Mutating a minibinder against a C-type lysozyme inhibitor domain-containing protein

The target is a C-type lysozyme inhibitor domain-containing protein from Desulfuromonadales, or possibly one domain of it.

Target sequence: MKTWQIFAAVLLSATLSVGNAQADTRGVKRFACIEMRWLVPDGSETVSIEFVQRGESFARLTISPQERFRQFNFSTDAILAEGRMRLHLDKEQNKGILNLDSLSYRCYGPAEQAFSGPLMEFDLPVKP

Starting binder sequence: SEQDFIGEVLYFASDIVYKALKLIKSGELKSPEAIKEYVYREVREYLREEQGLTDEQIEEMLRKIEKFLESNLEYLIKVLNQ

Here is the predicted structure of the unmutated complex.
């Protein structure tokens, strides 16, 4: 009961934050026991991604216009996360689009799960 | 989206697997049947109480995540037998 109320409040706050064009772009996506948390500071074209298990970071990576493809293979005692990310810059729409070209992951048991598709997008900074 | 909701359910189910591991180590879960009963009960309760699903919707969701649940139950039973 109380957990649902807290969860709803967090979701409302995140929605309002997305409405602010000059704020940092933040978000989270969950893949079983794995949370991917991203941050794009206001005015930046670099995406920082944190891989989290039960509230503790176990890996980090960045992806930027200078290095638009990132392959990763992170593990803990219980999990494996392996895949490729690609940052696409859409200059016509003024958007950066971060795509998981592939993700293969496992939590505790032997069954492998897969995902591919867009992870998030953000506004590119206006250049002088 | 449906993928995002399934992801949330899998995230919760992963936490239940972790809690089950601790209960196995403490001796509170002592059989494959008790482990399966614990995991399914906790996931069903979450879907009903926290997500508001009907019994039909719960069973549909359990079918969608069946491979994940069965894989983790096999792992938990392996840990039990160590």
């Amino acid at each position: 009961m109380k957990t649902w109320q807290i969860f709803a409040a967090v979701l409302l706050s995140a929605t309002l934050s997305v409405g602010n064009a000059q704020a940092d772009t933040r978000g989270v996506k969950r893949f079983a026991c794995i949370e991917m948390r991203w941050l794009v500071p206001d005015g930046s074209e670099t995406v920082s991604i944190e891989f989290v298990q039960r509230g503790e970071s176990f890996a980090r990576l960045t992806i930027s216009p200078q290095e638009r493809f990132r392959q990763f293979n992170f593990s803990t005692d219980a999990i494996l996360a392996e895949g490729r990310m690609r940052l696409h810059l859409d200059k016509e729409q003024n958007k950066g689009i971060l795509n998981l070209d592939s993700l293969s992951y496992r939590c505790y048991g032997p069954a492998e799960q897969a995902f591919s598709g867009p992870l998030m997008e953000f506004d590119l900074p206006v250049k002088p | 989206s449906e993928q995002d909701f399934i992801g949330e359910v899998l995230y919760f189910a992963s936490d239940i697997v972790y809690k089950a591991l601790k209960l196995i180590k403490s001796g509170e879960l002592k059989s494959p049947e008790a482990i399966k009963e614990y995991v399914y009960r906790e996931v069903r309760e979450y879907l009903r109480e926290e997500q508001g699903l009907t019994d039909e919707q719960i069973e549909e969701m359990l079918r969608k995540i069946e491979k994940f649940l069965e894989s983790n139950l096999e792992y938990l039973i392996k840990v039990l037998n160590q």

All structures and binding outcomes here are predicted from computer models of the complex, and none is measured.

Trial 1. What does S14N do in the binder's first helix? The parent, meaning the best design so far, is the starting binder, which has no reliable placement on the target and so no contacts to assign to S14.

Prediction: The mutation is expected to hurt. The variant also lacks a reliable placement, so contacts cannot explain the loss. The parent stays.

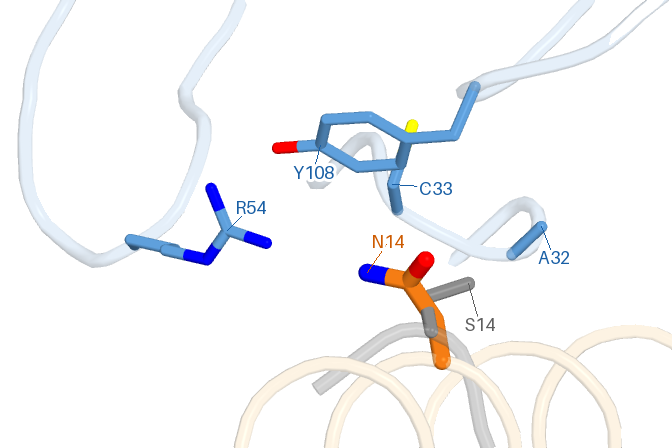
S14N near target A32, C33, R54 and Y108, with the old side chain in gray, the new one in orange and target residues in blue. The close-ups each come from a single predicted structure, whose polar contacts are dashed; the text goes by what most predictions agree on, which may be fewer bonds.

Trial 2. How does the binder fare with G7N/Y11S/I24V? All three sit in helix 1, and none has a known contact in the parent.

Prediction: This is a large predicted gain, and the variant becomes the parent. The binder now takes a defined position. Its S11 rests against target R30 and hydrogen-bonds to it through the backbone, while N7 grazes target K29, R30, F31, Y105 and F115. V24 makes no consistent contact. Removing a bulky tyrosine may let the helix approach the target strand, and asparagine should stiffen it relative to glycine, but the credit cannot be divided.

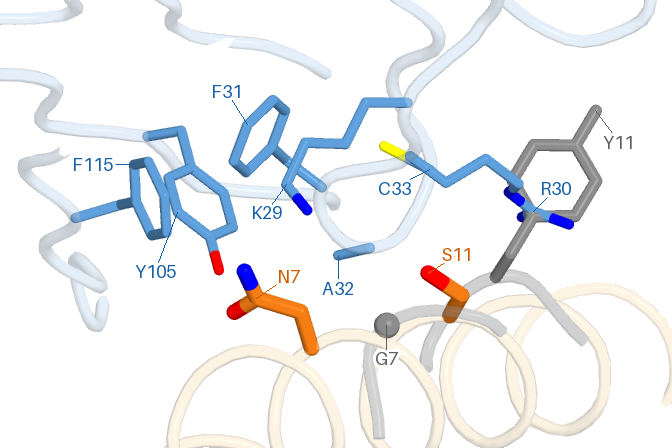
Y11S and G7N with target K29, R30, F31, Y105 and F115.

Trial 3. What happens with K67G? Binder K67, in helix 3, lies against target A111 and hydrogen-bonds to the backbone of E112 in the same loop.

Prediction: The change is predicted to be very damaging, and the binder loses its defined position. Glycine has no side chain to lay against the loop and tends to destabilize helices, either of which could be responsible. The parent is kept.

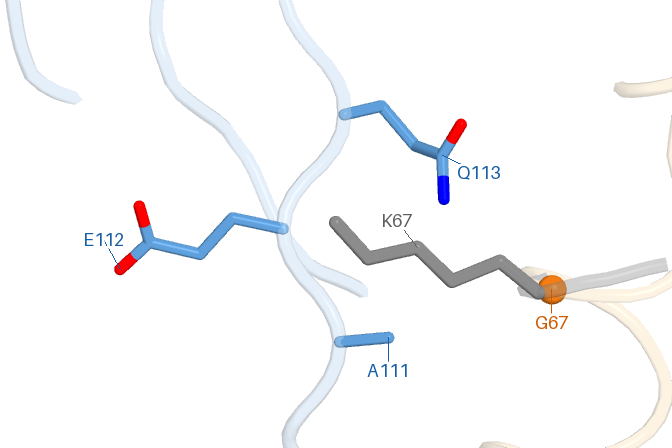
K67G beside target A111, E112 and Q113.

Trial 4. What comes of K67R/N72S/Y75I, all in helix 3? Binder K67 meets target A111 and E112, N72 hydrogen-bonds to the backbone of target C107 and G109, and Y75 leans on target Y108.

Prediction: A large loss is predicted, with no dependable binding arrangement, so the parent stands. Serine may be too short to reach the backbone that asparagine bonds to, and isoleucine lacks tyrosine's broad ring. Any of the three mutations could contribute.

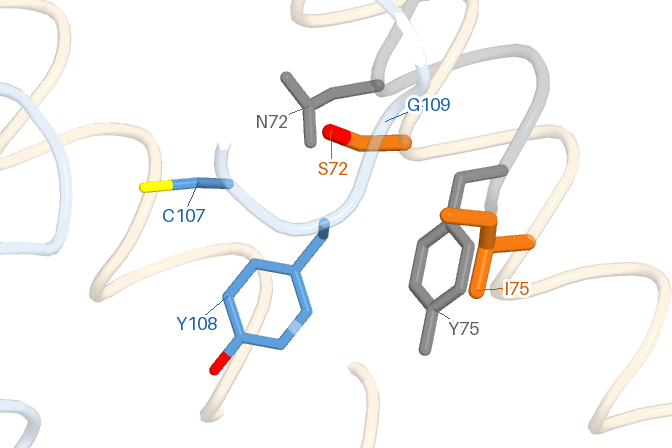
Y75I and N72S with target C107, Y108 and G109.

Trial 5. How does Q3I/V17W/N72V affect the complex? In helix 1, binder Q3 touches target F115 and V17 touches target Y108. In helix 3, N72 bonds to the backbone of target C107 and G109.

Prediction: The set is expected to hurt badly and is dropped. The model no longer places the binder reliably. Valine cannot make asparagine's side-chain hydrogen bonds, and tryptophan may crowd Y108, though neither effect is tested separately.

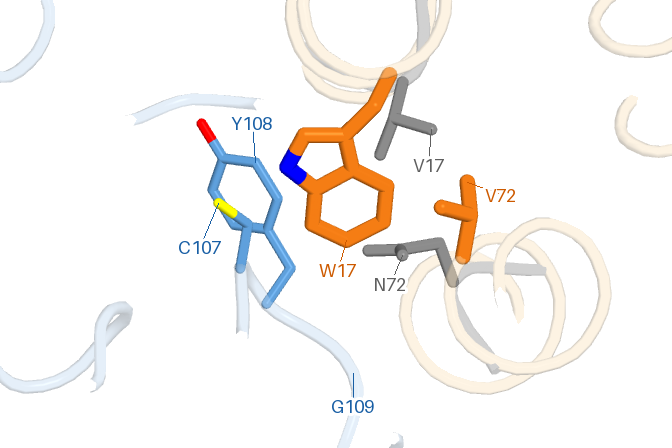
V17W and N72V, overlaid on the parent's pose, with target C107, Y108 and G109.

Trial 6. What does K67Q do? The binder's lysine offers both packing against target A111 and a hydrogen bond to the E112 backbone.

Prediction: Glutamine is predicted to be tolerated, with about the same result as the parent, which keeps K67. Q67 still covers A111 but lacks the hydrogen bond, and binder L10 now packs against target Q113. Taken with K67G, this suggests that a helix-friendly side chain reaching A111 matters more than the positive charge.

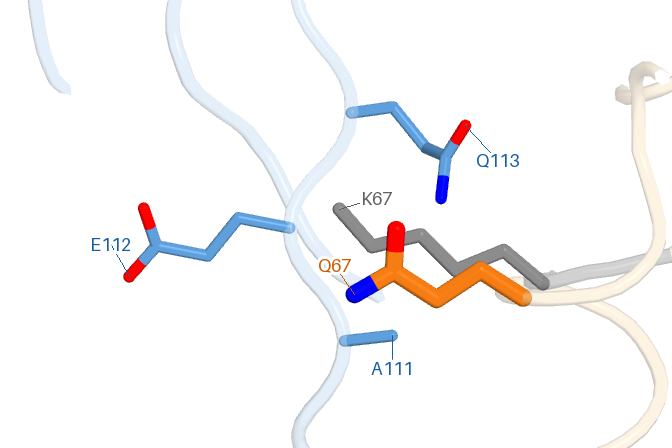
K67Q beside target A111, E112 and Q113.

Trial 7. What is the effect of Y75V? Binder Y75, toward the end of helix 3, rests on target Y108.

Prediction: The result is a large predicted loss, leaving no settled binding position and the parent unchanged. Valine is probably too short to replace the ring's contact with Y108, and it is less suited to a helix. The same position may have contributed to the loss in trial 4.

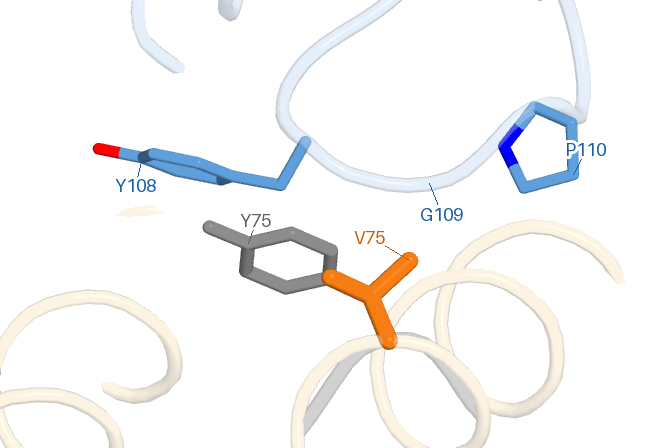
Y75V, overlaid on the parent's pose, with target Y108, G109 and P110.

Trial 8. How does L10F/S11T/F68Y fare? In helix 1, binder L10 brushes target A32, Y105 and Q113, and S11 sits against target R30. In helix 3, F68 packs against target A32 and Q113.

Prediction: Together they are predicted to be very damaging, and are not kept. No reliable complex emerges. Each adds bulk, whether a ring, a methyl or a hydroxyl, so crowding near target R30 and A32 is plausible, although no single mutation can be blamed.

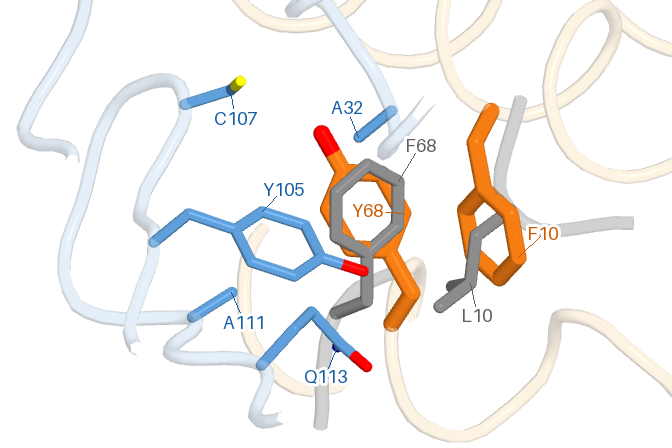
F68Y and L10F with target A32, Y105, A111 and Q113.

Trial 9. What follows from S11Y/D15E/K64R? Binder S11 packs on target R30 and bonds to it through the backbone, and D15, one turn along, forms salt bridges with target R30 and R54. K64, in helix 3, has no lasting target contact.

Prediction: A loss is predicted, so the parent remains. The binder shifts on the target. Y11 touches target R30 and E35 without the backbone bond, E15 packs and pairs with R54 but loses R30, and R64 stays out of contact. Binder Q3 leaves target F115, and S14 loses its hydrogen bonds to target R30 and the A32 backbone. The larger side chains at 11 and 15 may push helix 1 out of its close fit.

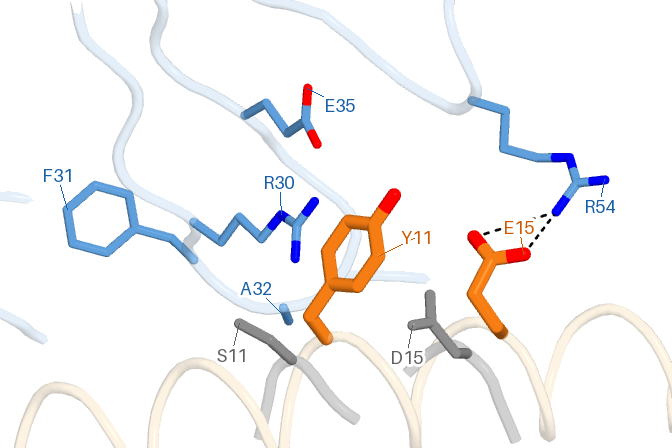
S11Y and D15E with target R30, A32, E35 and R54.

Trial 10. What does L21I do? Binder L21 lies late in helix 1 and makes no consistent contact with the target.

Prediction: The mutation is expected to help, and it is carried into the new parent. I21 packs against target Y108, as binder V17 and Y75 do. Isoleucine is the same size as leucine but branches closer to the backbone, which probably puts its nonpolar surface where the ring can meet it.

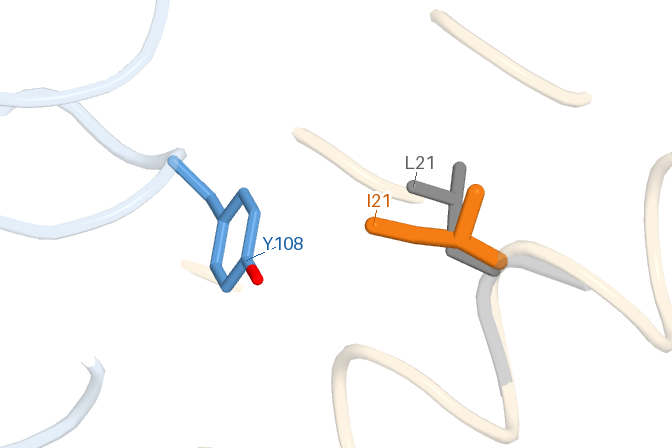
L21I beside target Y108.

Trial 11. What happens with S14Y? Binder S14 nestles against target A32 and C33, hydrogen-bonding to their backbone and to R30.

Prediction: Tyrosine brings a large predicted loss, and the binder no longer has a clear position. Serine seems to occupy a tight spot where a short hydroxyl reaches the target's main chain. Tyrosine carries its hydroxyl much farther out, on a ring that probably cannot fit. S14 stays.

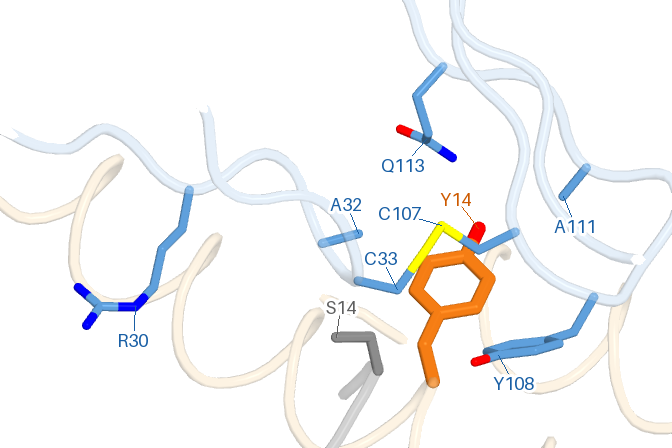
S14Y with target R30, A32, C33 and Y108.

Trial 12. How does S11A compare with the parent? Binder S11 lies against target R30, with a backbone hydrogen bond to it.

Prediction: Alanine is predicted to be advantageous and joins the parent. A11 keeps both the packing and the backbone bond, so the contacts do not explain the gain. The serine hydroxyl appears unnecessary, and alanine may help by favoring the helix while remaining small.

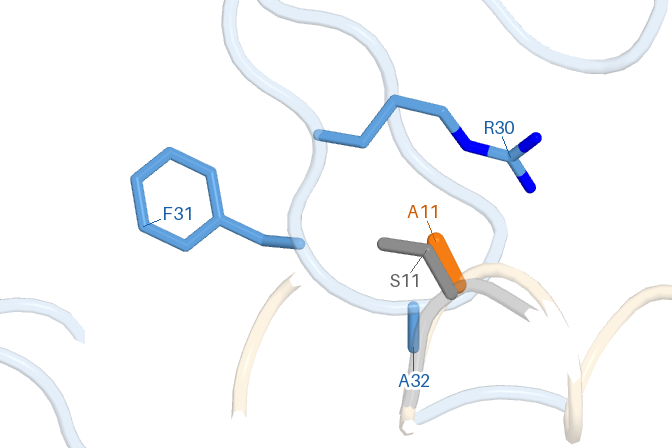
S11A with target R30, F31 and A32.

Trial 13. What is the effect of D15Y? Binder D15 makes salt bridges with target R30 and R54.

Prediction: It is expected to hurt greatly, and the parent is retained. The model finds no trustworthy placement. Tyrosine can stack on arginine, but it lacks the negative charge that balances these arginines, and its bulk may also get in the way.

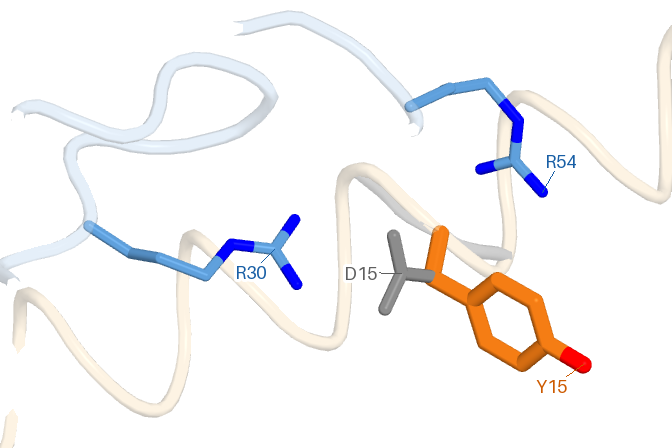
D15Y, overlaid on the parent's pose, with target R30 and R54.

Trial 14. What does I21D do? Binder I21 packs against target Y108.

Prediction: This is a large predicted loss, with no well-defined complex, so I21 remains. Aspartate brings a charge, costly to strip of water, into a nonpolar contact, and it is a poor helix former. Since leucine was workable here without steady contact, the harm probably goes beyond losing the packing.

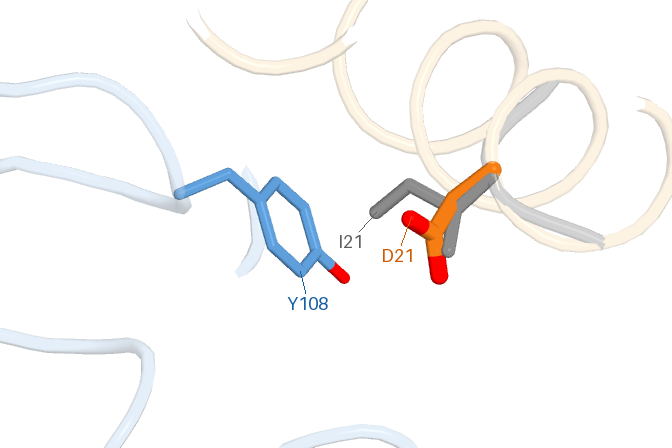
I21D, overlaid on the parent's pose, beside target Y108.

Trial 15. How does the binder respond to A11L/K67E/N72L? Its A11 sits against target R30, K67 meets target A111 and the E112 backbone, and N72 bonds to the backbone of target C107 and G109.

Prediction: The combination is predicted to be highly damaging and is set aside. The binder's position becomes uncertain. Leucine may be too large at 11 and cannot make the side-chain hydrogen bonds at 72, while glutamate at 67 puts a negative charge near target E112. Their shares of the loss are unknown.

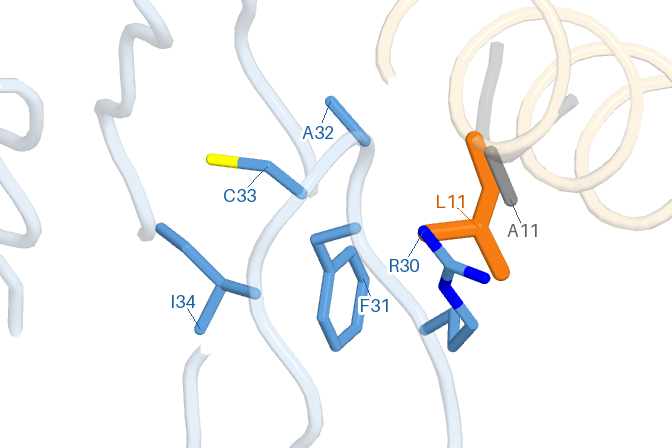
A11L, overlaid on the parent's pose, with target R30, F31 and A32.

Trial 16. What comes of D15H? The binder's aspartate pairs with target R30 and R54.

Prediction: A large loss is predicted, and D15 is kept. H15 makes no steady contact with the target. Binder L10 gains packing on target A32, but S14 loses its hydrogen bond to target R30. Histidine, like tyrosine, offers no negative charge, and the aspartate may also hold R30 in place for S14.

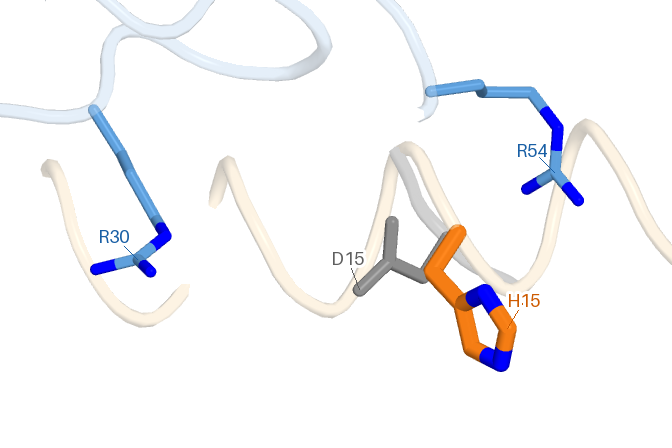
D15H with target R30 and R54.

Trial 17. What happens with D4E/L10F/S71E? In helix 1, binder D4 forms a salt bridge with target K29, and L10 lightly touches target A32, Y105 and Q113. In helix 3, S71 lies against target A111 and hydrogen-bonds to its backbone.

Prediction: These mutations are expected to hurt severely, leaving the binder without a reliable placement, and the parent holds. D4E preserves the charge, whereas S71E puts a long acid where a small hydroxyl met the loop. L10F also featured in the loss in trial 8, but is never tested alone, so the cause remains open.

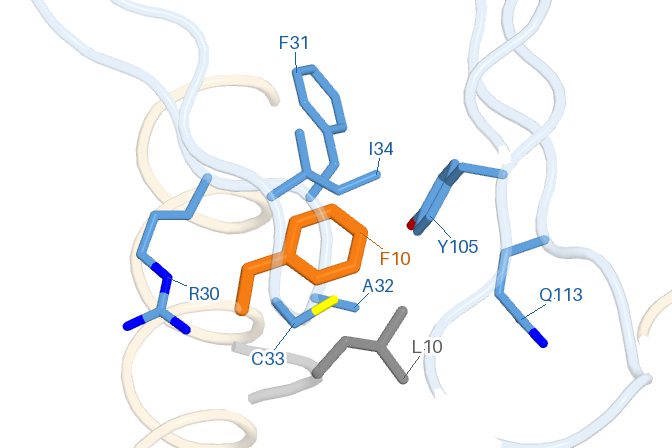
L10F, overlaid on the parent's pose, with target A32, Y105 and Q113.

Trial 18. How does N7K/D15Y/K67Y fare? Binder N7 skims target K29, R30, F31, Y105 and F115, D15 pairs with target R30 and R54, and K67 contacts target A111 and E112.

Prediction: The outcome is a large predicted loss with no settled complex, and nothing is carried forward. D15Y did this alone in trial 13 and could account for it. Lysine at 7 might be repelled by target K29 and R30, but neither it nor Y67 can be judged here.

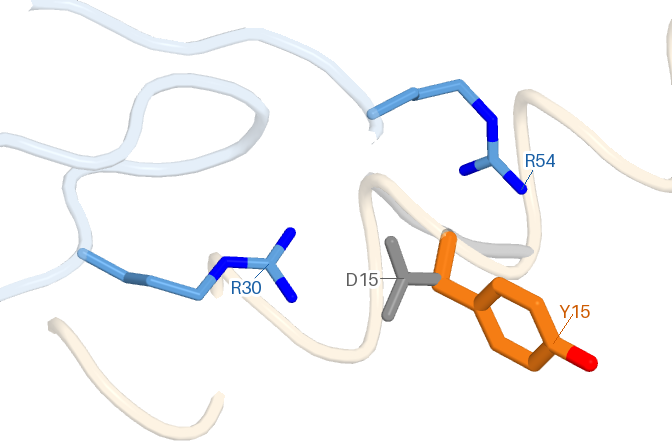
D15Y, overlaid on the parent's pose, with target R30 and R54.

Trial 19. What does S14E/F68Q/S71Y do? Binder S14 bonds to target R30 and the backbone of A32 and C33, F68 packs against target A32 and Q113, and S71 bonds to the backbone of target A111.

Prediction: The set is predicted to be very damaging, and the parent is unchanged. No convincing placement survives. Two closely fitted serines give way to much larger residues, and a nonpolar ring becomes a polar amide. Each could plausibly disrupt the fit.

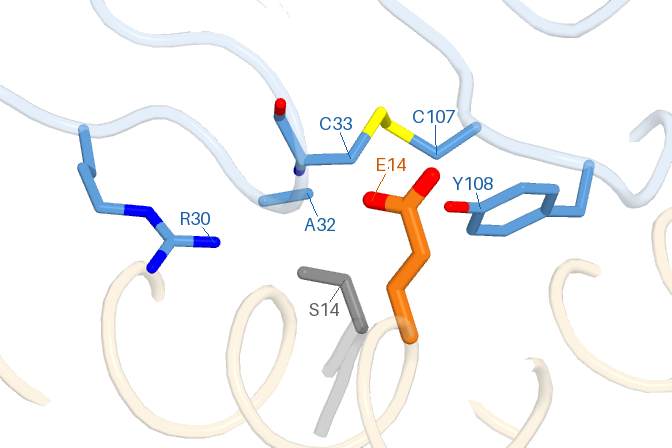
S14E, overlaid on the parent's pose, with target R30, A32 and C33.

The best design is the one from trial 12, which differs from the start by G7N/Y11A/L21I/I24V. It shows a large predicted gain over the starting binder and a confidently modeled interface.

Final binder sequence: SEQDFINEVLAFASDIVYKAIKLVKSGELKSPEAIKEYVYREVREYLREEQGLTDEQIEEMLRKIEKFLESNLEYLIKVLNQ

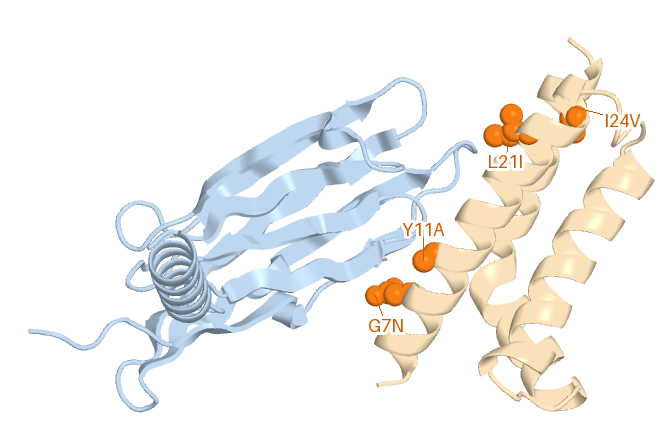
The whole final complex, with the target in pale blue, the binder in pale orange and the side chains that differ from the start as orange spheres.

The predictions favor a binder that holds this target with helices 1 and 3. On helix 1, they favor small residues where the binder comes close: alanine at 11 against target R30, and serine at 14 bonding to R30 and the backbone of A32 and C33. Aspartate at 15 pairs with target R30 and R54. Binder D4 pairs with target K29 and Q3 rests on target F115, though neither is tested alone.

Around target Y108, the models favor nonpolar and aromatic packing, especially isoleucine at binder position 21 and tyrosine at 75, which also touches target G109. Binder V17 and Y18 join this cluster, with the unmutated Y18 also reaching target R54. On helix 3, lysine or glutamine suits position 67 against target A111. Binder F68 covers target A32 and Q113, while S71 and N72 hydrogen-bond to the backbone of the target loop. These last three are changed only in combinations, so their individual importance is less certain.

The predictions argue against bulk at binder position 14 and probably at 11, removing the acid at 15, an acid at 21, glycine at 67, and shrinking the tyrosine at 75 to valine.